Client: The target is a WG repeat protein from Flavobacterium: MSYLTLITLSLVFNNTVLVEGKGFKGYIFSKEYKNKYFVRDTDKLFTPTIENIMEVEKLLNQKSKDIKRNKLSTENKCWNYNKLCKYNRQYFGEIDENGNKMIFVNFILKKSTPEYWNKDVVIVLDDSCDYVWNDKIKIDDVQN

The starting minibinder is: MEYKILKRLEKPVTVEGKEGKIVVDYVEDEDYNPVDVAVYDEDGNVVLNIIQLRKGKPLEEVVKALKEHLKEDPPYDEETKKKIVELLDELLK

Backbone model:
């Protein structure tokens, strides 16, 4: 009687996968994701796995500790490693010229995250680094 | 605090030969008065987004900055650019 009969076909192209863990929440974008205004350093893309995200988040936390210890200036760098927990993530896989797996991470302030962040990279104009910033993290894969 | 849209304006536009739409949002933010421009294709996928910010500036100045960006970079076709500017002008009314 009370039954959800609309398990509809979500017809859609869901290019992203939600991932959430201790101190992070974000979307993994597939290698098929394209946006003509999102310029990547390479044409060699991959879809990050959950395991890749776990590794990159550990590396982000390590980098945060390293920056805190060294007291890096914030003038021309848009890195807010002091406040990682305040940001939602968008994850994109790239393979560099040496074959290394890199994860491009776009950080968006949680309170300012637009509705479409699960479908498209959030792009911000001007130097508003406390709103959106990014980094690219090499993950431990393949190359010796 | 949740992402809150103070004003939303829309206009149809052609995306890759099909009917899409432009959405311009004036967003509540204590520091910035953000203006969010998003272009959607026929299927509702976002194919372009830009958020213009200017810390501590009134909406008029944020709109002016976005218009300057549209002249220089990133690339847009002229129909889409024109329609975005029309919506930005409407936003200030």
């Amino acid at each position: 009687m009370s039954y959800l009969t609309l398990i509809t076909l979500s017809l859609v192209f869901n290019n992203t996968v939600l991932v959430e863990g201790k101190g992070f929440k974000g979307y993994i974008f597939s290698k098929e994701y394209k946006n003509k205004y999102f310029v990547r350093d390479t044409d060699k893309l991959f879809t990050p796995t959950i395991e890749n995200i776990m590794e990159v988040e550990k590396l982000l936390n390590q980098k945060s500790k390293d920056i805190k210890r060294n007291k890096l200036s914030t003038e021309n760098k848009c890195w807010n490693y002091n406040k990682l927990c305040k940001y939602n993530r968008q994850y994109f896989g790239e393979i560099d010229e040496n074959g290394n797996k890199m994860i491009f991470v776009n950080f968006i302030l949680k309170k300012s995250t637009p509705e479409y962040w699960n479908k498209d990279v959030v792009i911000v104009l001007d130097d508003s680094c406390d709103y959106v910033w990014n980094d690219k993290i090499k993950i431990d894969d393949v190359q010796n | 605090m949740e992402y809150k849209i103070l004003k939303r304006l829309e206009k149809p536009v052609t995306v890759e030969g099909k009917e899409g739409k432009i959405v311009v949002d004036y967003v509540e933010d204590e520091d910035y008065n953000p203006v969010d421009v998003a272009v959607y294709d026929e299927d509702g996928n976002v194919v372009l987004n830009i958020i213009q910010l200017r810390k501590g500036k009134p909406l008029e100045e944020v709109v002016k900055a976005l218009k300057e960006h549209l002249k220089e970079d990133p690339p847009y076709d002229e129909e889409t650019k024109k329609k975005i500017v029309e919506l930005l002008d409407e936003l200030l009314k």

Consultant: All structures and binding outcomes here are computed predictions, not measurements.

Client: Is binding preserved in a variant with binder substitutions Y3->F, Y32->W and G44->Y?

Consultant: No, predicted binding falls sharply, with no reliable docking. All three sit in binder loops. Y3 lay against target S112, T113 and P114, Y32 hydrogen-bonded to target D130, and G44 grazed target K119. Losing the tyrosine hydroxyls or adding bulk could be responsible.

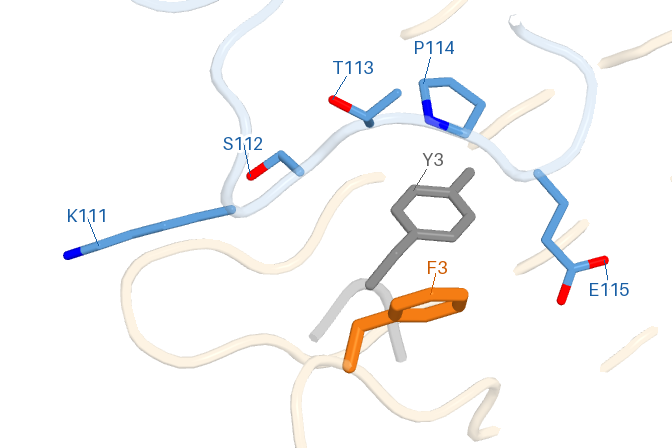
Binder Y3->F near target S112, T113 and P114, with the old side chain gray, the new one orange and target residues blue. The close-ups each come from a single predicted structure, whose polar contacts are dashed; the description keeps to bonds found in a majority of the models.

Client: Would Y3->F with L66->M and Y76->T be considered affinity-maturing?

Consultant: No, predicted affinity erodes badly, and no convincing complex forms. Binder helix residue L66 only brushed target L125, and loop residue Y76 brushed target Y37. Y3->F recurs, but with companions again, so its share is unknown.

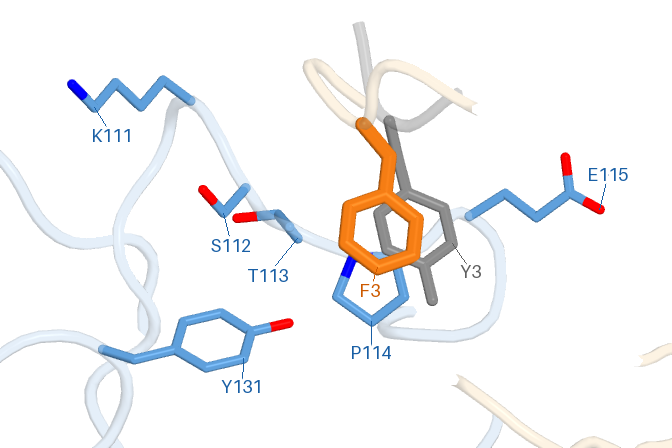
Binder Y3->F near target K111 through E115 and Y131.

Client: Tell me whether E30->M, N49->S and L53->F leave binding better or worse than the running best.

Consultant: Much worse, the model predicts, with placement uncertain. N49, on binder strand 4, hydrogen-bonded to target Y116 and D120 and the backbone of V121 and I123. Serine is probably too short to span that network. Phenylalanine could also crowd target V124 and Y131, where L53 rested, while loop residue E30 hardly reached the target.

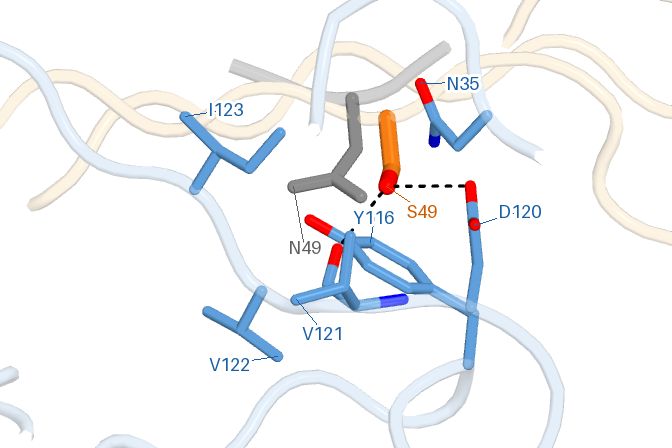
Binder N49->S near target Y116 and D120 through I123.

Client: In which direction do E30->Y, G44->W and N49->V push binding?

Consultant: Steeply downward in the prediction, with no dependable pose. Valine's side chain cannot make the hydrogen bonds of binder N49. That is a plausible cause, though the new aromatic rings in the loops may contribute.

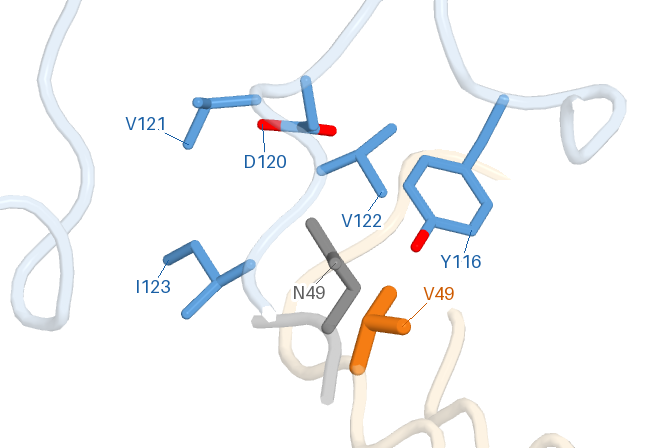
Binder N49->V near target Y116 and D120 through I123.

Client: Is binding preserved with D36->E alone?

Consultant: No, it is predicted to drop drastically, leaving no credible complex. D36, on binder strand 3, hydrogen-bonded to target Y116 and pressed against it. Glutamate keeps the charge but adds a carbon, which suggests that exact reach matters here.

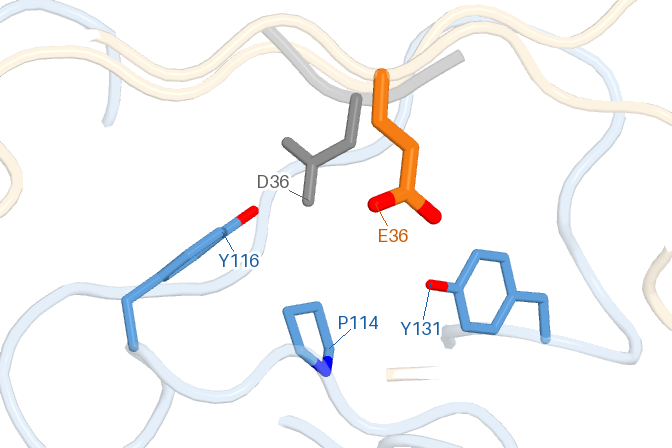
Binder D36->E near target P114, Y116 and Y131.

Client: Would E2->R count as affinity-maturing?

Consultant: No, it erodes predicted affinity. Either side chain at this binder loop position only skims target K111, so putting a positive charge near the lysine may be the cost. A new backbone hydrogen bond from binder P75 to target K36 does not compensate.

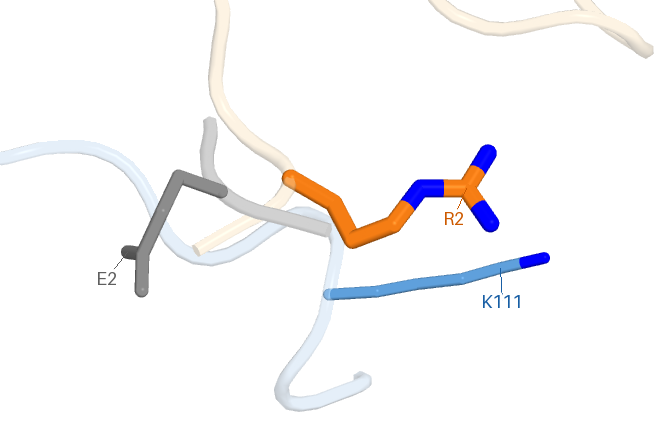
Binder E2->R near target K111.

Client: Do Y32->L, V46->I and V47->K leave binding better or worse?

Consultant: Far worse by prediction, and the binder finds no settled position. Its Y32 lay against target S128, D130 and Y131, and leucine lacks both the ring and the hydroxyl that bonded to D130. Binder V46 touched target Y116 and D120, while neighboring V47 was marginal. The effects cannot be separated.

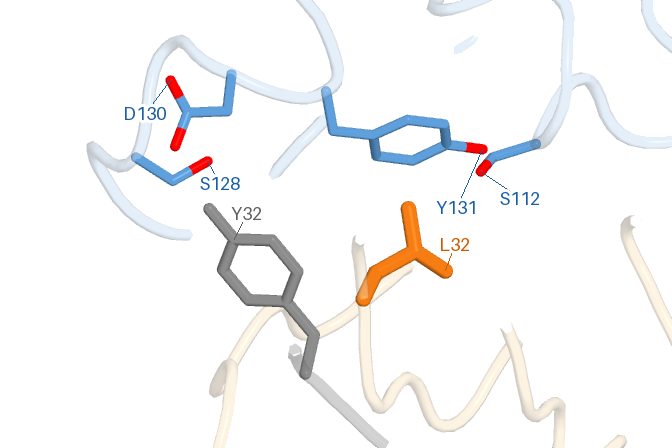
Binder Y32->L near target S128, D130 and Y131.

Client: Which way do L53->V, P75->V and Y76->F push binding?

Consultant: Upward in the model, making this the running best. Binder V53 keeps leucine's contacts with target V124 and Y131, trades S128 for D126, and adds a backbone hydrogen bond to L125. Valine favors strand geometry, which may help the two chains pair.

In the binder loop, V75 touches target K36 as well as Y37, and F76 now rests firmly on Y37. Binder I50 and I51 also pick up target I123 and P114, respectively. The three substitutions share the credit.

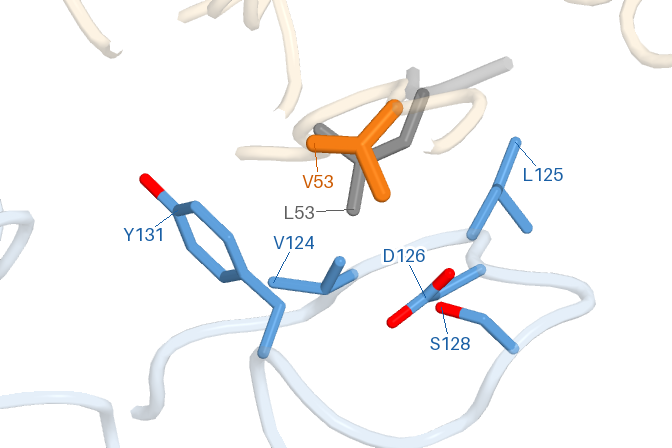
Binder L53->V near target V124, L125, D126 and Y131.

Client: Does a variant with D29->L, L48->Y and H69->F preserve binding?

Consultant: Yes, predicted binding is essentially preserved, and the running best stays. Binder loop residue 29 exchanges a hydrogen bond to target S112 for packing against S112 and Y131. Strand residue Y48 hydrogen-bonds to target Y37, and helix residue F69 adds Y37 to its L125 contact. However, binder N49 and Q52 lose hydrogen bonds to the target backbone, so gains and losses may cancel.

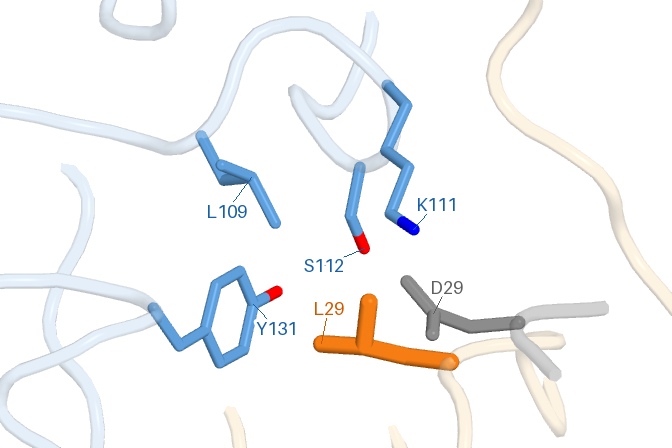
Binder D29->L near target S112 and Y131.

Client: Is V53->H an affinity-maturing change?

Consultant: No, affinity is expected to decline. Histidine hydrogen-bonds to target D126 but gives up the contact with V124 and the backbone bond to L125. Binder I50 and I51 lose contacts too. Close strand pairing seems worth more than the new polar bond.

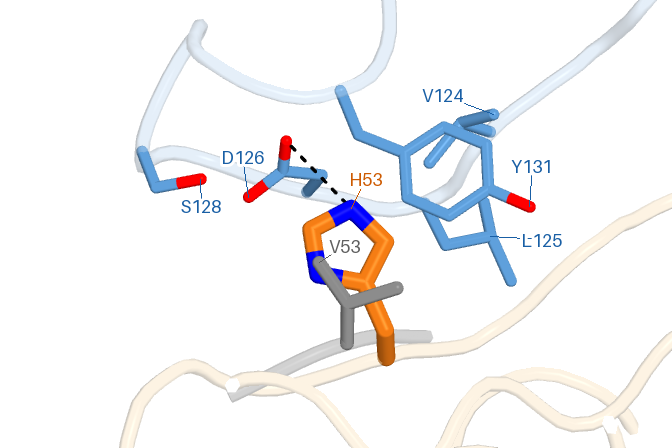
Binder V53->H near target V124, L125, D126 and Y131.

Client: Does F76->Q leave binding better or worse than the running best?

Consultant: Far worse, as modeled. Glutamine hydrogen-bonds to target Y37 where phenylalanine packed against it, and binder I50 loses target Y37 and I123. The ring probably holds together a hydrophobic cluster that a polar side chain cannot sustain.

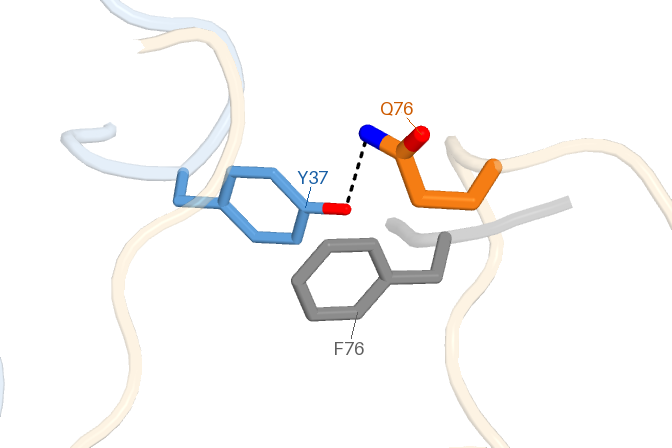
Binder F76->Q near target Y37.

Client: In which direction do Y3->R, L48->G and Q52->L move binding?

Consultant: Downward, according to the prediction. Binder R3 keeps tyrosine's contacts with target S112, T113 and P114. On strand 4, G48 loses light contacts with target K36 and Y37, and L52 still touches target L125 but no longer hydrogen-bonds to its backbone. Flexible glycine and that missing bond may loosen the strand.

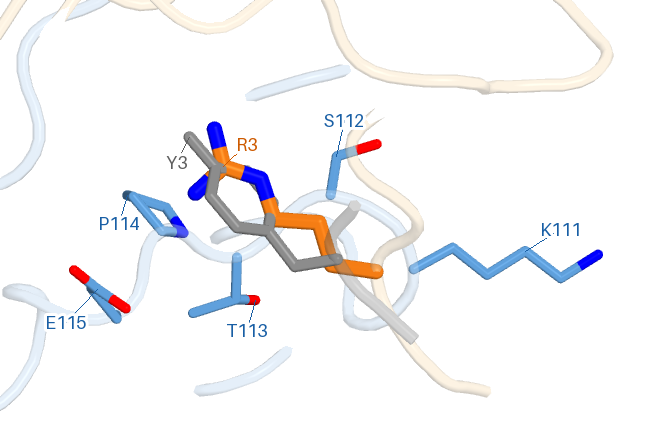
Binder Y3->R near target S112, T113 and P114.

Client: Is binding preserved with Y3->K, D31->E and D73->F?

Consultant: No, it is greatly reduced in the prediction, with no trustworthy arrangement. In the binder's loops, D31 formed a salt bridge with target K111, and D73 hydrogen-bonded to target Y37. Glutamate changes the reach and phenylalanine cannot make that bond, but the new lysine could also contribute.

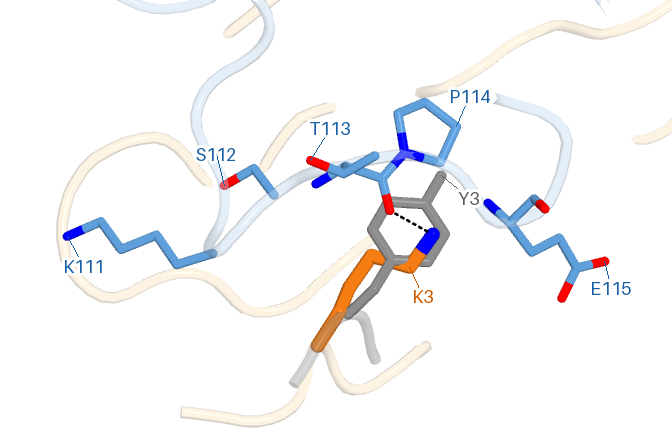
Binder Y3->K near target K111 through E115.

Client: Would Y3->R with T14->S and E72->N be affinity-maturing?

Consultant: Yes, predicted affinity matures, and this becomes the running best. Binder R3 stays against target S112 and P114 and forms a salt bridge with E115, although binder D25 now lies near that same negative charge. Positions 14, on binder strand 1, and 72, on the helix, make no lasting target contact before or after. The bridge is a plausible explanation, but it was absent in the earlier Y3->R variant, and the companions could act indirectly.

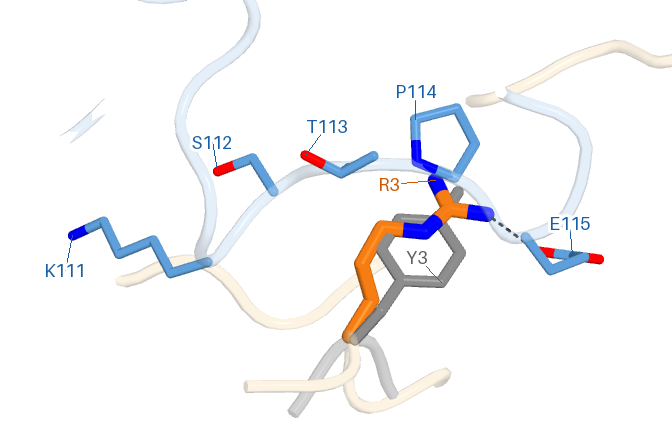
Binder Y3->R near target S112, P114 and E115.

Client: Tell me whether R3->K, A38->S and I50->M leave binding better or worse.

Consultant: The prediction is much worse. Binder K3 keeps only target P114, losing the E115 bridge despite its positive charge. On strand 3, S38 scarcely meets target Y116, where alanine sat snugly. On strand 4, M50 loses target I123, and binder Q52 and V53 lose their bonds to the target L125 backbone. Several supports appear to weaken together.

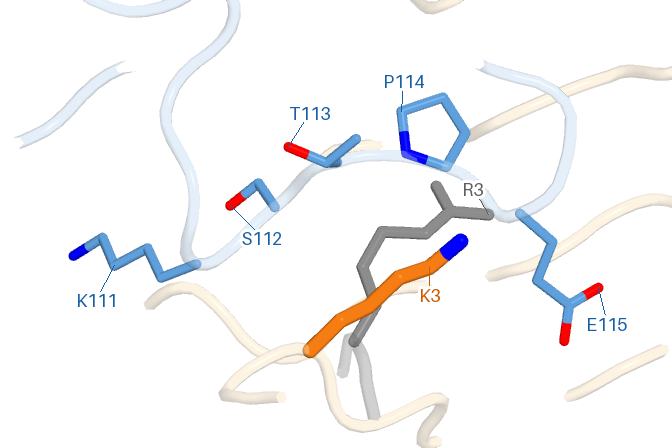
Binder R3->K near target S112, P114 and E115.

Client: Which way does M1->L push binding?

Consultant: Upward in the prediction, so it joins the running best. The binder's first residue lay against target K111 as methionine and only grazes K110 as leucine. The contacts do not explain the gain.

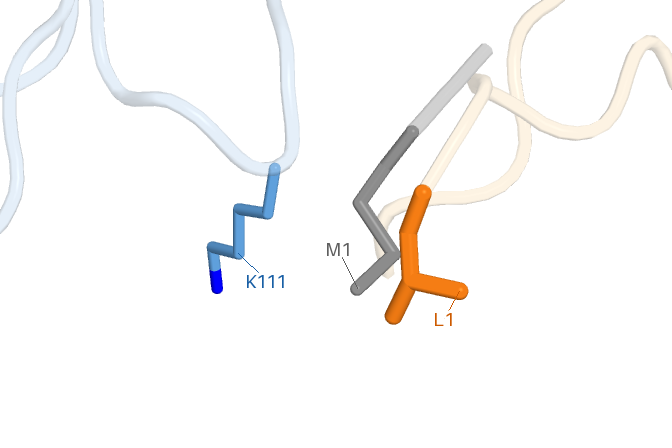
Binder M1->L near target K111.

Client: Is binding preserved in the E16->K, N49->W and V53->A variant?

Consultant: No, modeled binding drops heavily, and the docking is unreliable. Binder loop residue E16 had no regular target contact. Tryptophan probably cannot fit N49's polar niche by target Y116 and D120, and alanine offers less surface than valine to target V124 and Y131.

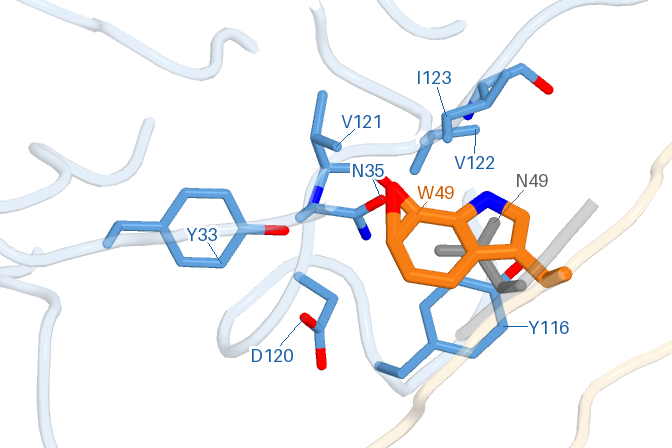
Binder N49->W near target Y116 and D120 through I123.

Client: Would R3->D, P34->N and D36->N mature affinity?

Consultant: No, computed affinity erodes severely. Binder D3 loses steady contact with the target, perhaps repelled by its E115. Binder N36 loses target Y116 altogether. Loop residue N34 keeps proline's contact with target Y131 and adds a hydrogen bond, apparently too little to compensate.

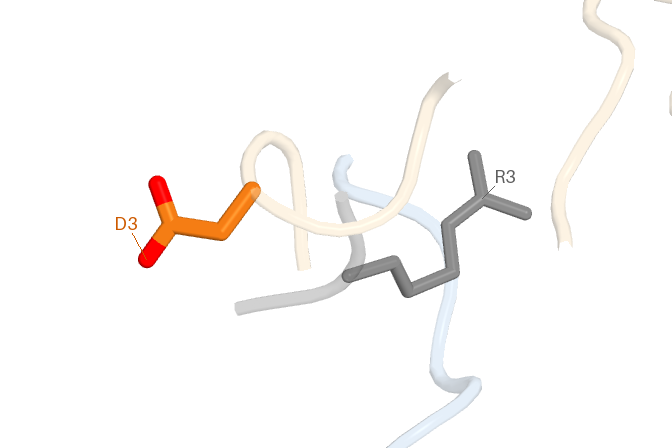
Binder R3->D, with the old binder laid onto the new pose and no target residue close enough to draw.

Client: Do N49->W, I51->K and V53->N leave binding better or worse?

Consultant: Far worse in the model, with no believable complex. All three lie on binder strand 4. I51 paired with the backbone of target I123 and L125 and packed against P114 and V124. Lysine would put a charge on that nonpolar patch, while tryptophan and asparagine likely disturb the contacts on either side.

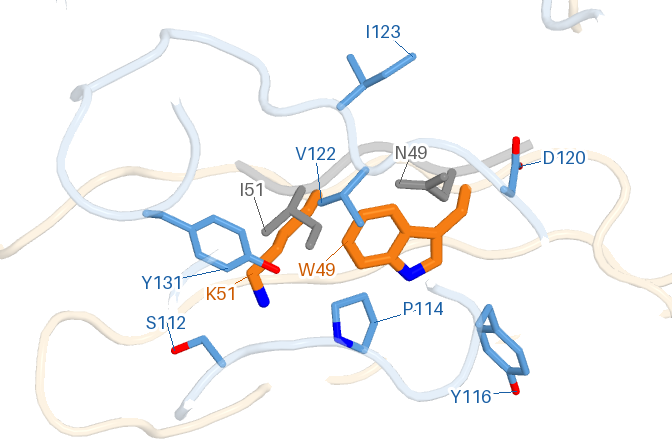
Binder N49->W and I51->K near target P114, Y116, D120 and I123.

Client: Which design is best overall?

Consultant: The one carrying M1->L, Y3->R, T14->S, L53->V, E72->N, P75->V and Y76->F, which is predicted to bind far better than the start, with a confidently modeled interface. Its sequence is: LERKILKRLEKPVSVEGKEGKIVVDYVEDEDYNPVDVAVYDEDGNVVLNIIQVRKGKPLEEVVKALKEHLKNDPVFDEETKKKIVELLDELLK

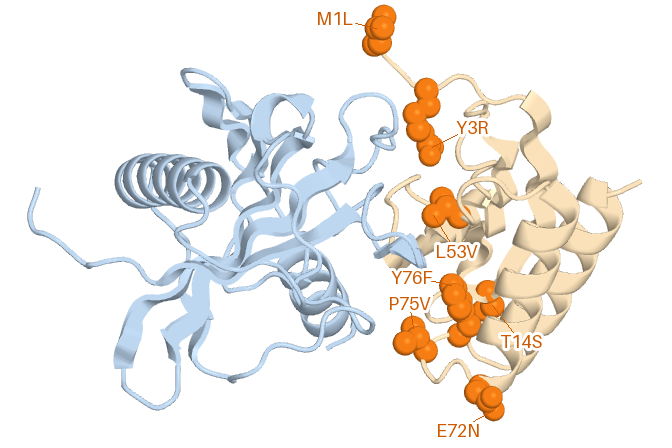
The whole final complex, with the target pale blue, the binder pale orange and side chains that differ from the start as orange spheres.

Client: What does this target want from a binder?

Consultant: The predictions favor a strand paired with target I123 through L125, using branched hydrophobic side chains at binder positions 50, 51 and 53, with Q52 bonding to the target backbone. Beside it, they favor short polar side chains at binder D36 and N49 to engage target Y116. Every variant replacing either fared far worse, although only D36->E was tested alone.

Target Y37 appears to want hydrophobic packing from binder F76, supported by I50 and V75. Around the edges, the favored design sets binder Y32 and P34 against target Y131 and matches charges: binder R3 and R8 with target E115, binder D31 with target K111, and binder R54 and K55 with target D127 and D130. Leucine is preferred to methionine at binder position 1, for unclear reasons.

The predictions argue against lengthening binder D36, placing arginine at position 2, or trading packing for a side-chain hydrogen bond, as histidine at 53 and glutamine at 76 do.